User: The target is the RNA polymerase sigma-70 factor from Chitinophaga.

Target sequence: MCGLEILLFQVLKVVQVQANESYIASRLLQRVASGDHAAFRLLFEMYADKMHAAVYNYTKSTWVAEELVQEMFIRVWKYREQLHAVKDPSAYLYRMIFNQINDWLKQAANEQRILDSISGQDAVNPYDTGRQLDAAELQRILNAAVDSLPPQKKIIYQLNREQGLSYQEIADQLQLSVNTVRNHLVEANKLLRNYLKNYSLALALLVAKIFL

Starting minibinder: MKKLLEFSEEAEGNPAAQAVFFFLLSVGLRVMRRAGVPIFTDDPEEADRIYEMLEEGAERGEERYASLA

Folding the sequences together gives this model.
Amino acid sequence: MCGLEILLFQVLKVVQVQANESYIASRLLQRVASGDHAAFRLLFEMYADKMHAAVYNYTKSTWVAEELVQEMFIRVWKYREQLHAVKDPSAYLYRMIFNQINDWLKQAANEQRILDSISGQDAVNPYDTGRQLDAAELQRILNAAVDSLPPQKKIIYQLNREQGLSYQEIADQLQLSVNTVRNHLVEANKLLRNYLKNYSLALALLVAKIFL
Amino acid sequence: MKKLLEFSEEAEGNPAAQAVFFFLLSVGLRVMRRAGVPIFTDDPEEADRIYEMLEEGAERGEERYASLA
């Protein structure tokens, strides 16, 4: 068997797999159009990571990626009757997410222009309780809060939350007791919670739905 | 988070939409748990237990409304 024949078989298998996935996605869209929650869940599982990767590539923020993907799937459900007419599920969903990415980039560019025009005036009012928080704002708040930590607490927080090290691993690396590491994380969390007051209220409202 | 709150109000009275809401809520809670967001408590271990309880509650809500749809 020559190398060309092997390559042709490999290419044929890839094309057949892609056709099967498109067929499954088309069936799921039609079920979602009819109000089928189980199909919605399966569609989410099929596409959520792909959409997240697309958003992350342009925004470089995991929180923005989570928010835009969630917004896309909310729109898929809200406008589900339009899905009956969709011929290419992947093209439809990618068009939705790229439109949201473009809108986000335009908004981010406009906000930067506004901040630059302020010229050292009040850039951010920490007492503005009327602002609605989104994922980009959460990322900025967390970054600012982490940057405000004393150096050792900042390093411990970053090793634990950003690099995933256990308390013992951090303690060994920094030559501290496990109890000292834990206490530093508790103190860091106290500072972060102060920055997250508006997010606390929004999350409490969402969580209350669980108990009703 | 704002969009999910708005959706929760729009989903009232529609069991399939309520199941979708609770599914998306469970996804969001899992993300916040993995990031260690200290919304409920300063204690990281207690926060993790609270997130786990809430994720399970959202999953039960999804199942309940899916059965009504």

Expert: All structures and binding outcomes here are computed predictions, not laboratory measurements.

User: What does M1R+V20A do?

Expert: It is predicted to be very harmful. The parent's Met1 rests against target Tyr199, Ala202, Leu203 and Leu206, and its Val20 against target His37, Phe40 and Trp77. The mutant cannot be placed reliably. Adding charge at one largely hydrophobic patch and removing bulk at another could both contribute.

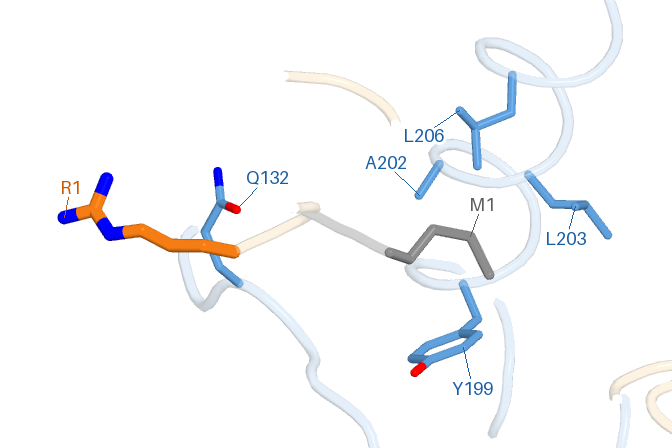
M1R overlaid on the parent's pose near target Tyr199, Leu203 and Leu206, with the old side chain gray, the new orange and the target blue. Each close-up shows one of several predicted models, with close polar atoms joined by dashes; only those that persist from model to model count as bonds in the text.

User: What about K3F+S8Q?

Expert: This pair is also predicted to be very harmful. In binder helix 1, Phe3 touches target Glu71 as lysine did, while Gln8 reaches target Lys209, which serine only grazed. Losing a positive charge beside the glutamate may matter, but the contacts offer no clear explanation.

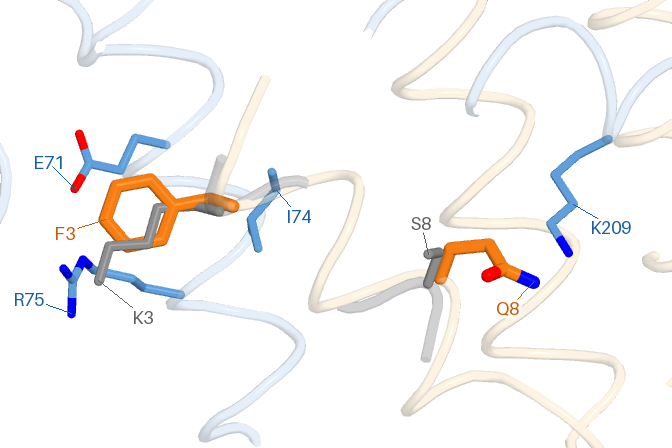
K3F+S8Q with target Glu71 and Lys209.

User: And K2R+V31A?

Expert: The mutant is predicted to be helpful and becomes the parent. Binder Lys2 lay against target Gln132, whereas Arg2 has no stable partner. In helix 2, Ala31 keeps valine's contact with target Glu66 but gives up Trp63. A smaller residue might ease crowding, though neither substitution is tested alone.

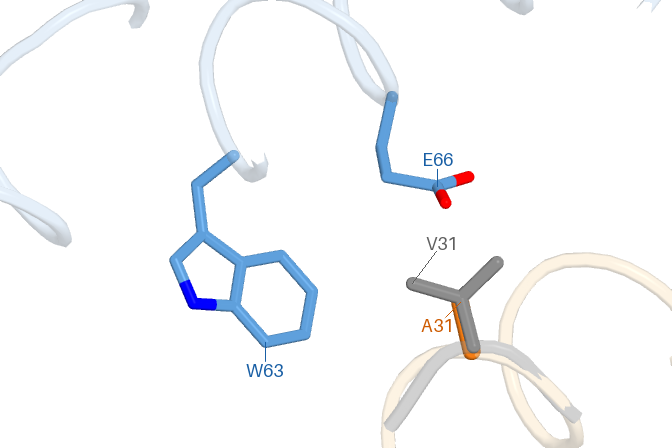
V31A beside target Trp63 and Glu66.

User: How does G36E+P38V fare?

Expert: It is predicted to be harmless, with no gain, so the parent stays. In the binder's loop, Gly36 skimmed target Arg161 and Asn189, and Pro38 sat against target Asn189, Leu192, Arg193 and Leu196. Neither replacement holds a contact, suggesting that the proline's packing is dispensable.

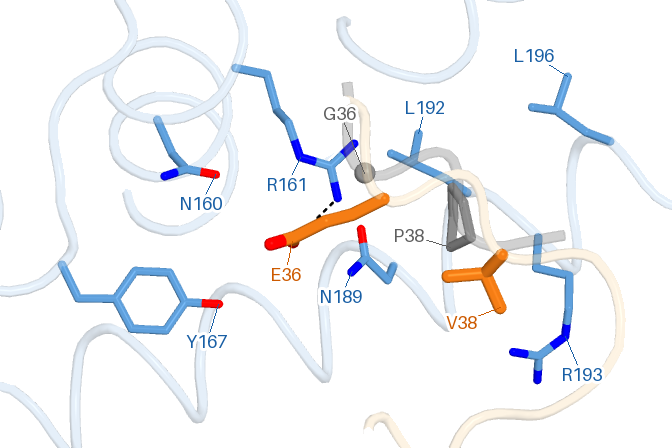
G36E+P38V near target Arg161, Asn189, Leu192 and Arg193.

User: What happens with L5F+L29E?

Expert: The prediction is very harmful. Binder Leu5 packed against target Leu205 and Leu206, while binder Leu29 brushed target Leu203, Val207 and Ile210. No dependable arrangement emerges for the mutant. A larger ring or a charge near these hydrophobic residues could be responsible.

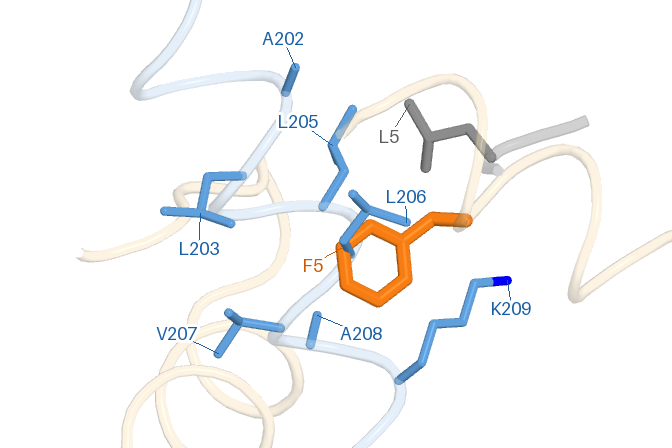
L5F overlaid on the parent's pose near target Leu205 and Leu206.

User: And L5F+D42E?

Expert: This combination is predicted to be harmless, and is not carried forward. Binder Phe5 retains target Leu205 and Leu206. In the loop, Glu42 keeps aspartate's contact with target Lys190 and salt bridge to Arg193, but loses a backbone hydrogen bond to Asn189. Since Phe5 is tolerated here, L29E probably caused the previous setback.

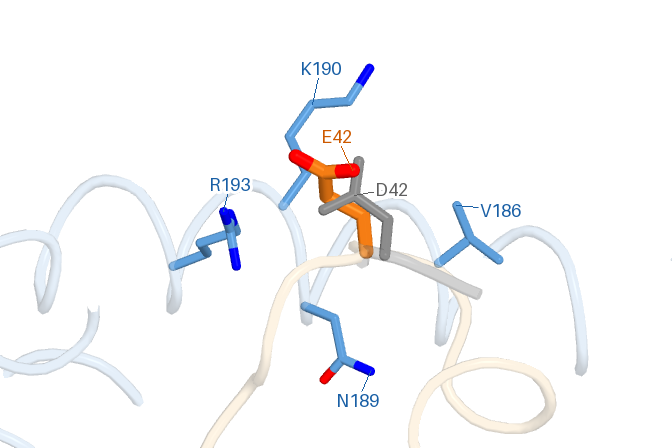
D42E with target Asn189, Lys190 and Arg193.

User: What does A17D+A35M do?

Expert: It is predicted to be helpful, making it the new parent. Early in binder helix 2, Ala17 simply touched target Trp77; Asp17 hydrogen-bonds to it and forms a salt bridge with target Arg80. At the helix's far end, Met35 extends alanine's contact with target Trp63 to Thr62 and Glu66. Charge pairing, broader packing or both may explain the gain.

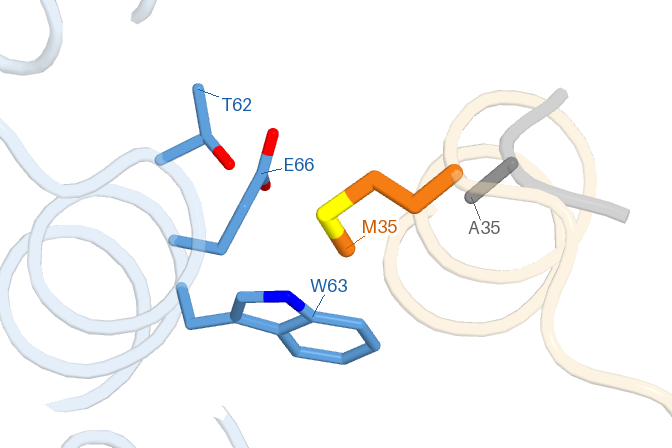
A35M against target Thr62, Trp63 and Glu66.

User: How about E56R+R64Y?

Expert: The predicted effect is neutral, leaving the parent in place. In binder helix 3, position 56 has no lasting target contact with either charge, and Tyr64 loses only arginine's glancing touch on target Leu212. Both positions appear peripheral.

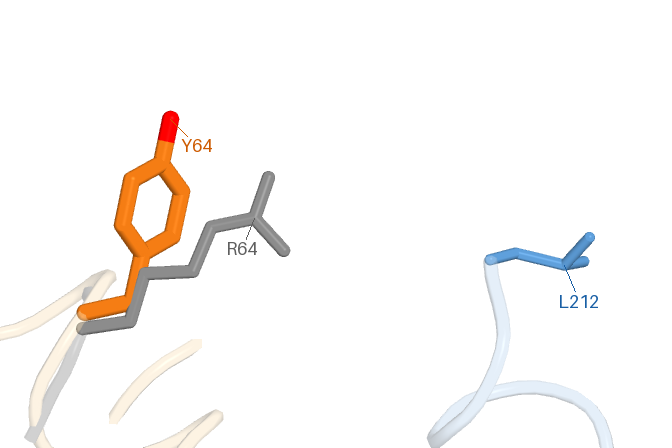
R64Y near target Leu212.

User: And R2E+E56R?

Expert: These charge reversals are predicted to be harmless, but are not kept. In this parent, Arg2 forms a salt bridge with target Asp134, whereas Glu2 merely grazes target Glu67. Binder position 56 remains unengaged. The bridge therefore seems to contribute little.

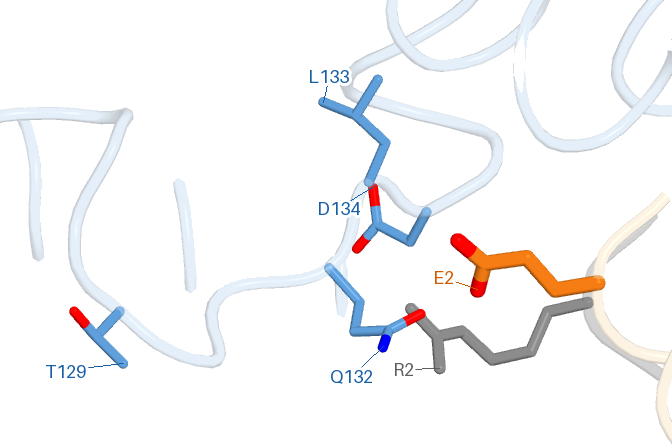
R2E near target Gln132 and Asp134.

User: What comes of A47L+G61A?

Expert: It too is predicted to be harmless, and the parent stands. Neither position in binder helix 3 engages the target steadily before or after, which probably explains why the added bulk makes little difference.

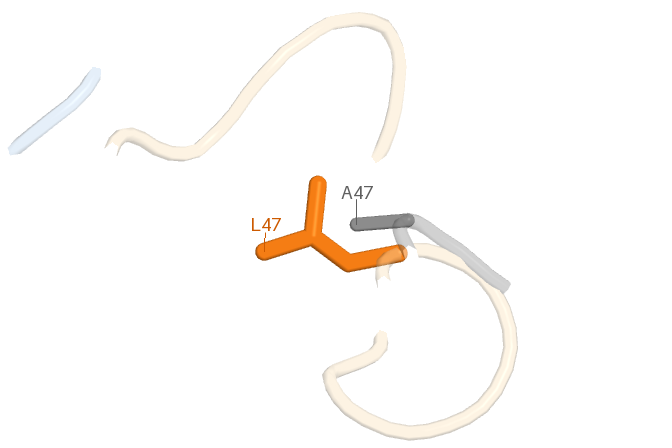
A47L, with no target residue close enough to draw.

User: What about F40Y+P44F?

Expert: This mutant is predicted to be very harmful. The binder's loop residue Phe40 lay against target Leu203 and Val207, and its Pro44, in helix 3, against target Leu185 and Val186. The binder shifts, leaving Tyr40 just brushing target Leu142 and Phe44 target Arg161. A hydroxyl may suit the hydrophobic site poorly, or proline may be needed to shape the helix's start.

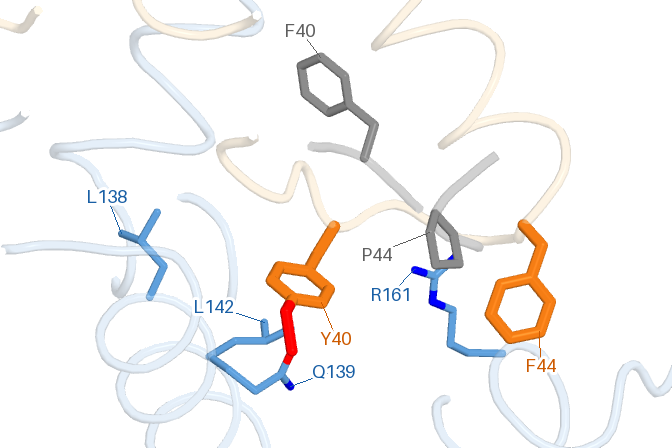
F40Y+P44F near target Leu142 and Arg161, with the parent overlaid on the mutant's pose.

User: How does K3G+F23Q turn out?

Expert: Strongly harmful, according to the prediction. Binder Phe23 contacted target Phe40, Arg41 and Phe44, and glutamine loses the last of these. Binder Gly3 gives up target Glu71 and scarcely reaches Ile74. Reduced aromatic packing and a more flexible helix 1 are both plausible causes.

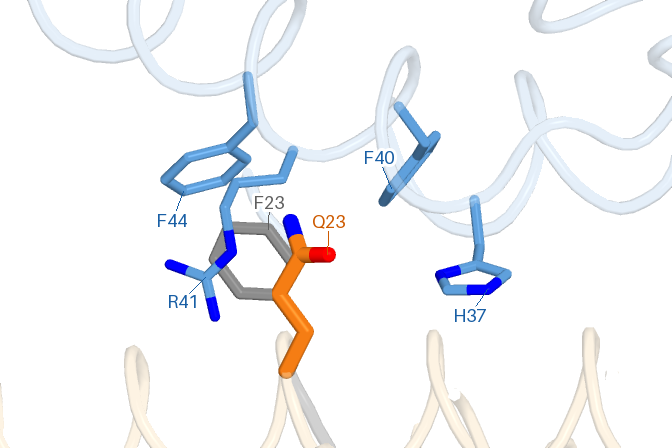
F23Q with target Phe40, Arg41 and Phe44.

User: And A16F+A19G?

Expert: The pair is predicted to be very harmful. In binder helix 2, Ala16 nestled against target Trp77, while Phe16 only skims it and Gly35. Binder Gly19 trades alanine's packing on target His37 for a backbone hydrogen bond. The ring may not fit, and glycine may destabilize the helix.

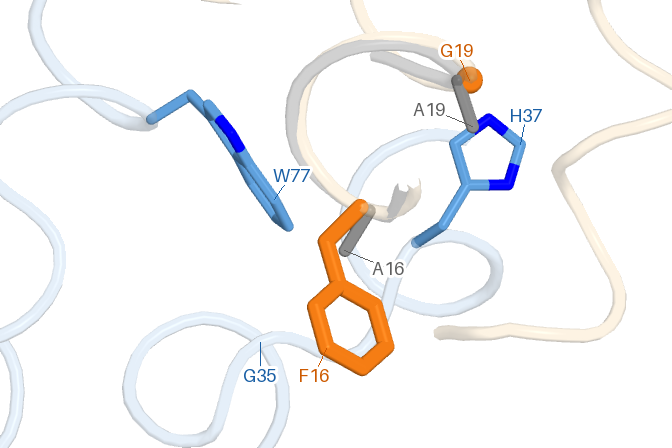
A16F+A19G beside target Gly35, His37 and Trp77.

User: What does R2H+F40L do?

Expert: A severely harmful effect is predicted. Binder His2 replaces the salt bridge to target Asp134 with a hydrogen bond to Gln132. The binder repositions, and its residue 40 leaves target Leu203 and Val207 for Leu192, Arg193, Leu196 and Leu201. Because position 2 tolerated glutamate, losing the phenyl ring is the likelier cause, though this is not isolated.

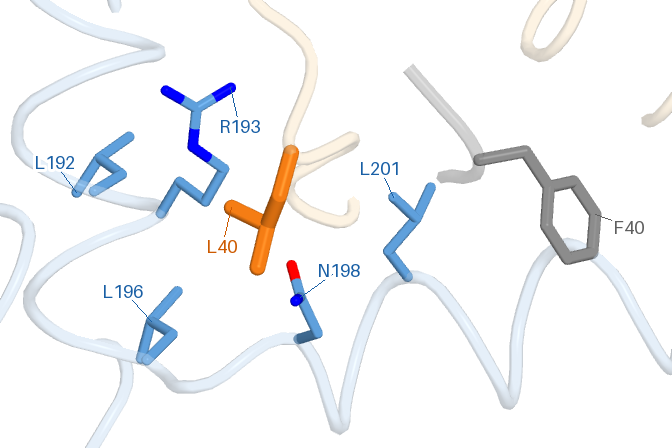
F40L near target Leu192, Arg193, Leu196 and Leu201, with the parent overlaid on the mutant's pose.

User: How about F7I+A31F?

Expert: It is predicted to be harmful, though less severely. Binder Phe7 spanned target Ile74, Trp77 and Lys78; isoleucine reaches only Ile74. Binder Phe31 adds target Trp63 to alanine's contact with Glu66, but binder Arg34 loses its salt bridge to that glutamate. Lost coverage at 7 or crowding at 31 could account for this.

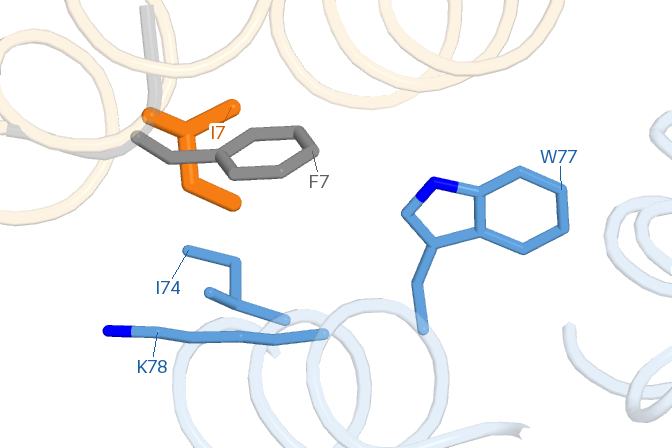
F7I with target Ile74, Trp77 and Lys78.

User: And A16Y+E62D?

Expert: These substitutions are predicted to be very harmful. The pose changes, with binder residue 16 moving from target Trp77 to His37. In helix 3, Glu62 made a hydrogen bond to target His37 and a salt bridge to Arg41, and Asp62 holds neither. Aspartate may be too short, and a ring at 16 may again be too large.

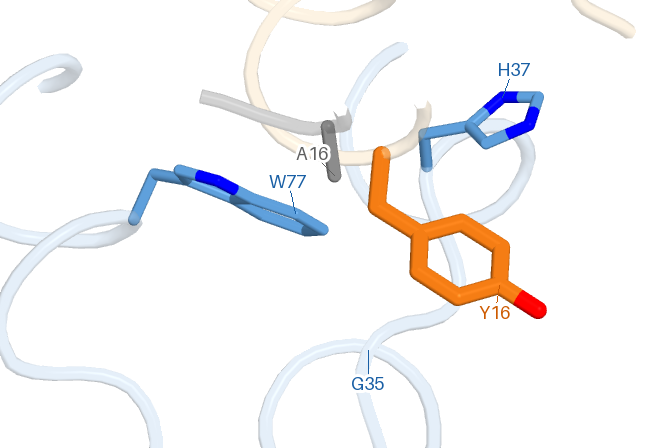
A16Y near target Gly35, His37 and Trp77.

User: What happens with L54M+A58I?

Expert: The prediction is strongly harmful. In binder helix 3, Leu54 touched target Val207, Ile210 and Phe211, whereas methionine keeps only Val207. Binder Ile58 presses on target Ile210, which alanine hardly reached. Leucine's branched shape may fit better, or the added bulk at 58 may disturb nearby packing.

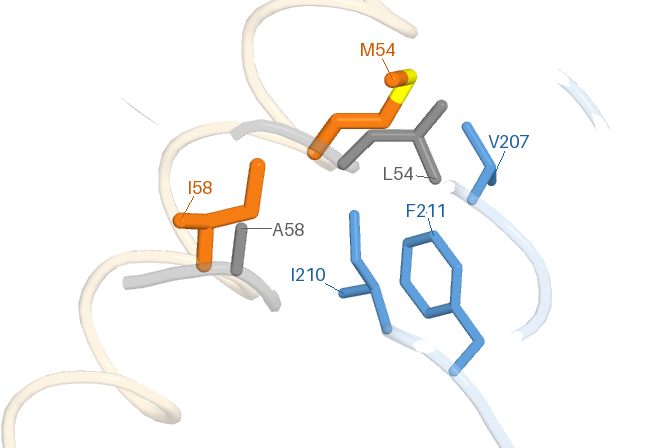
L54M+A58I against target Val207, Ile210 and Phe211.

User: What about L25I+F40W?

Expert: It is predicted to be very harmful. In binder helix 2, Ile25 keeps leucine's contact with target Ile210 and adds Leu206. Binder Trp40 retains target Leu203 but loses Val207. Tyrosine, leucine and tryptophan at 40 all accompany large predicted losses, suggesting a specific fit for phenylalanine, although each comes with another substitution.

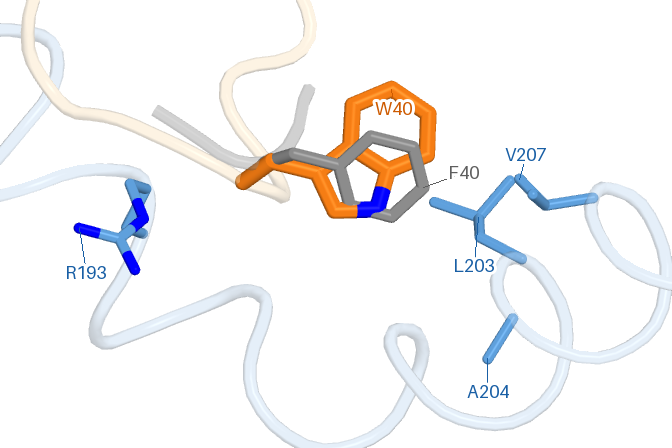
F40W beside target Leu203 and Val207.

User: Which design is best overall?

Expert: The parent carrying K2R+A17D+V31A+A35M, which has a confidently modelled interface and is predicted to bind far better than the start.

Its sequence: MRKLLEFSEEAEGNPADQAVFFFLLSVGLRAMRRMGVPIFTDDPEEADRIYEMLEEGAERGEERYASLA

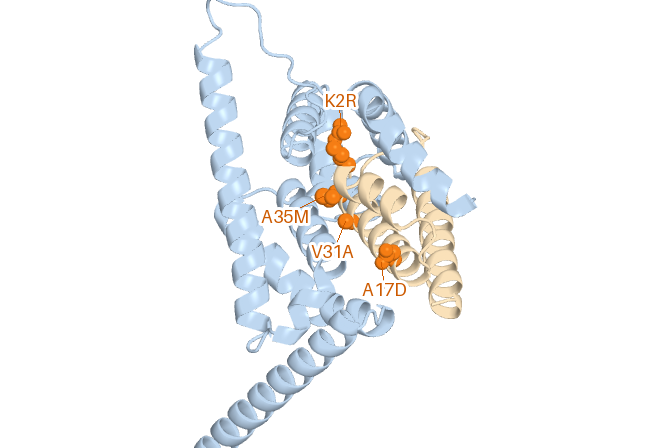
The whole final complex, with the target pale blue, the binder pale orange and side chains that differ from the start as orange spheres.

User: What does this target want from a binder?

Expert: The predictions favor closely fitted hydrophobic side chains on two surfaces. On one, binder Phe40 and Leu54 cover target Leu203, Val207, Ile210 and Phe211, with binder Met1 nearby. On the other, binder Phe7, Val20 and Phe23 cover target Phe40, Phe44, Ile74 and Trp77.

Around these, they favor acidic residues that reach target arginines: binder Asp17 for Arg80 and binder Glu62 for Arg41. Near target Trp63 and Glu66, they favor a small binder residue at 31 and a long, flexible one at 35. Binder positions 36, 38, 47, 56, 61 and 64 appear tolerant.

Because the substitutions come in pairs, individual preferences remain inferences. On that basis, the predictions argue against charge at binder positions 1 and 29, rings at 16, shortening Glu62, and replacing the binder's Lys3 or Phe40.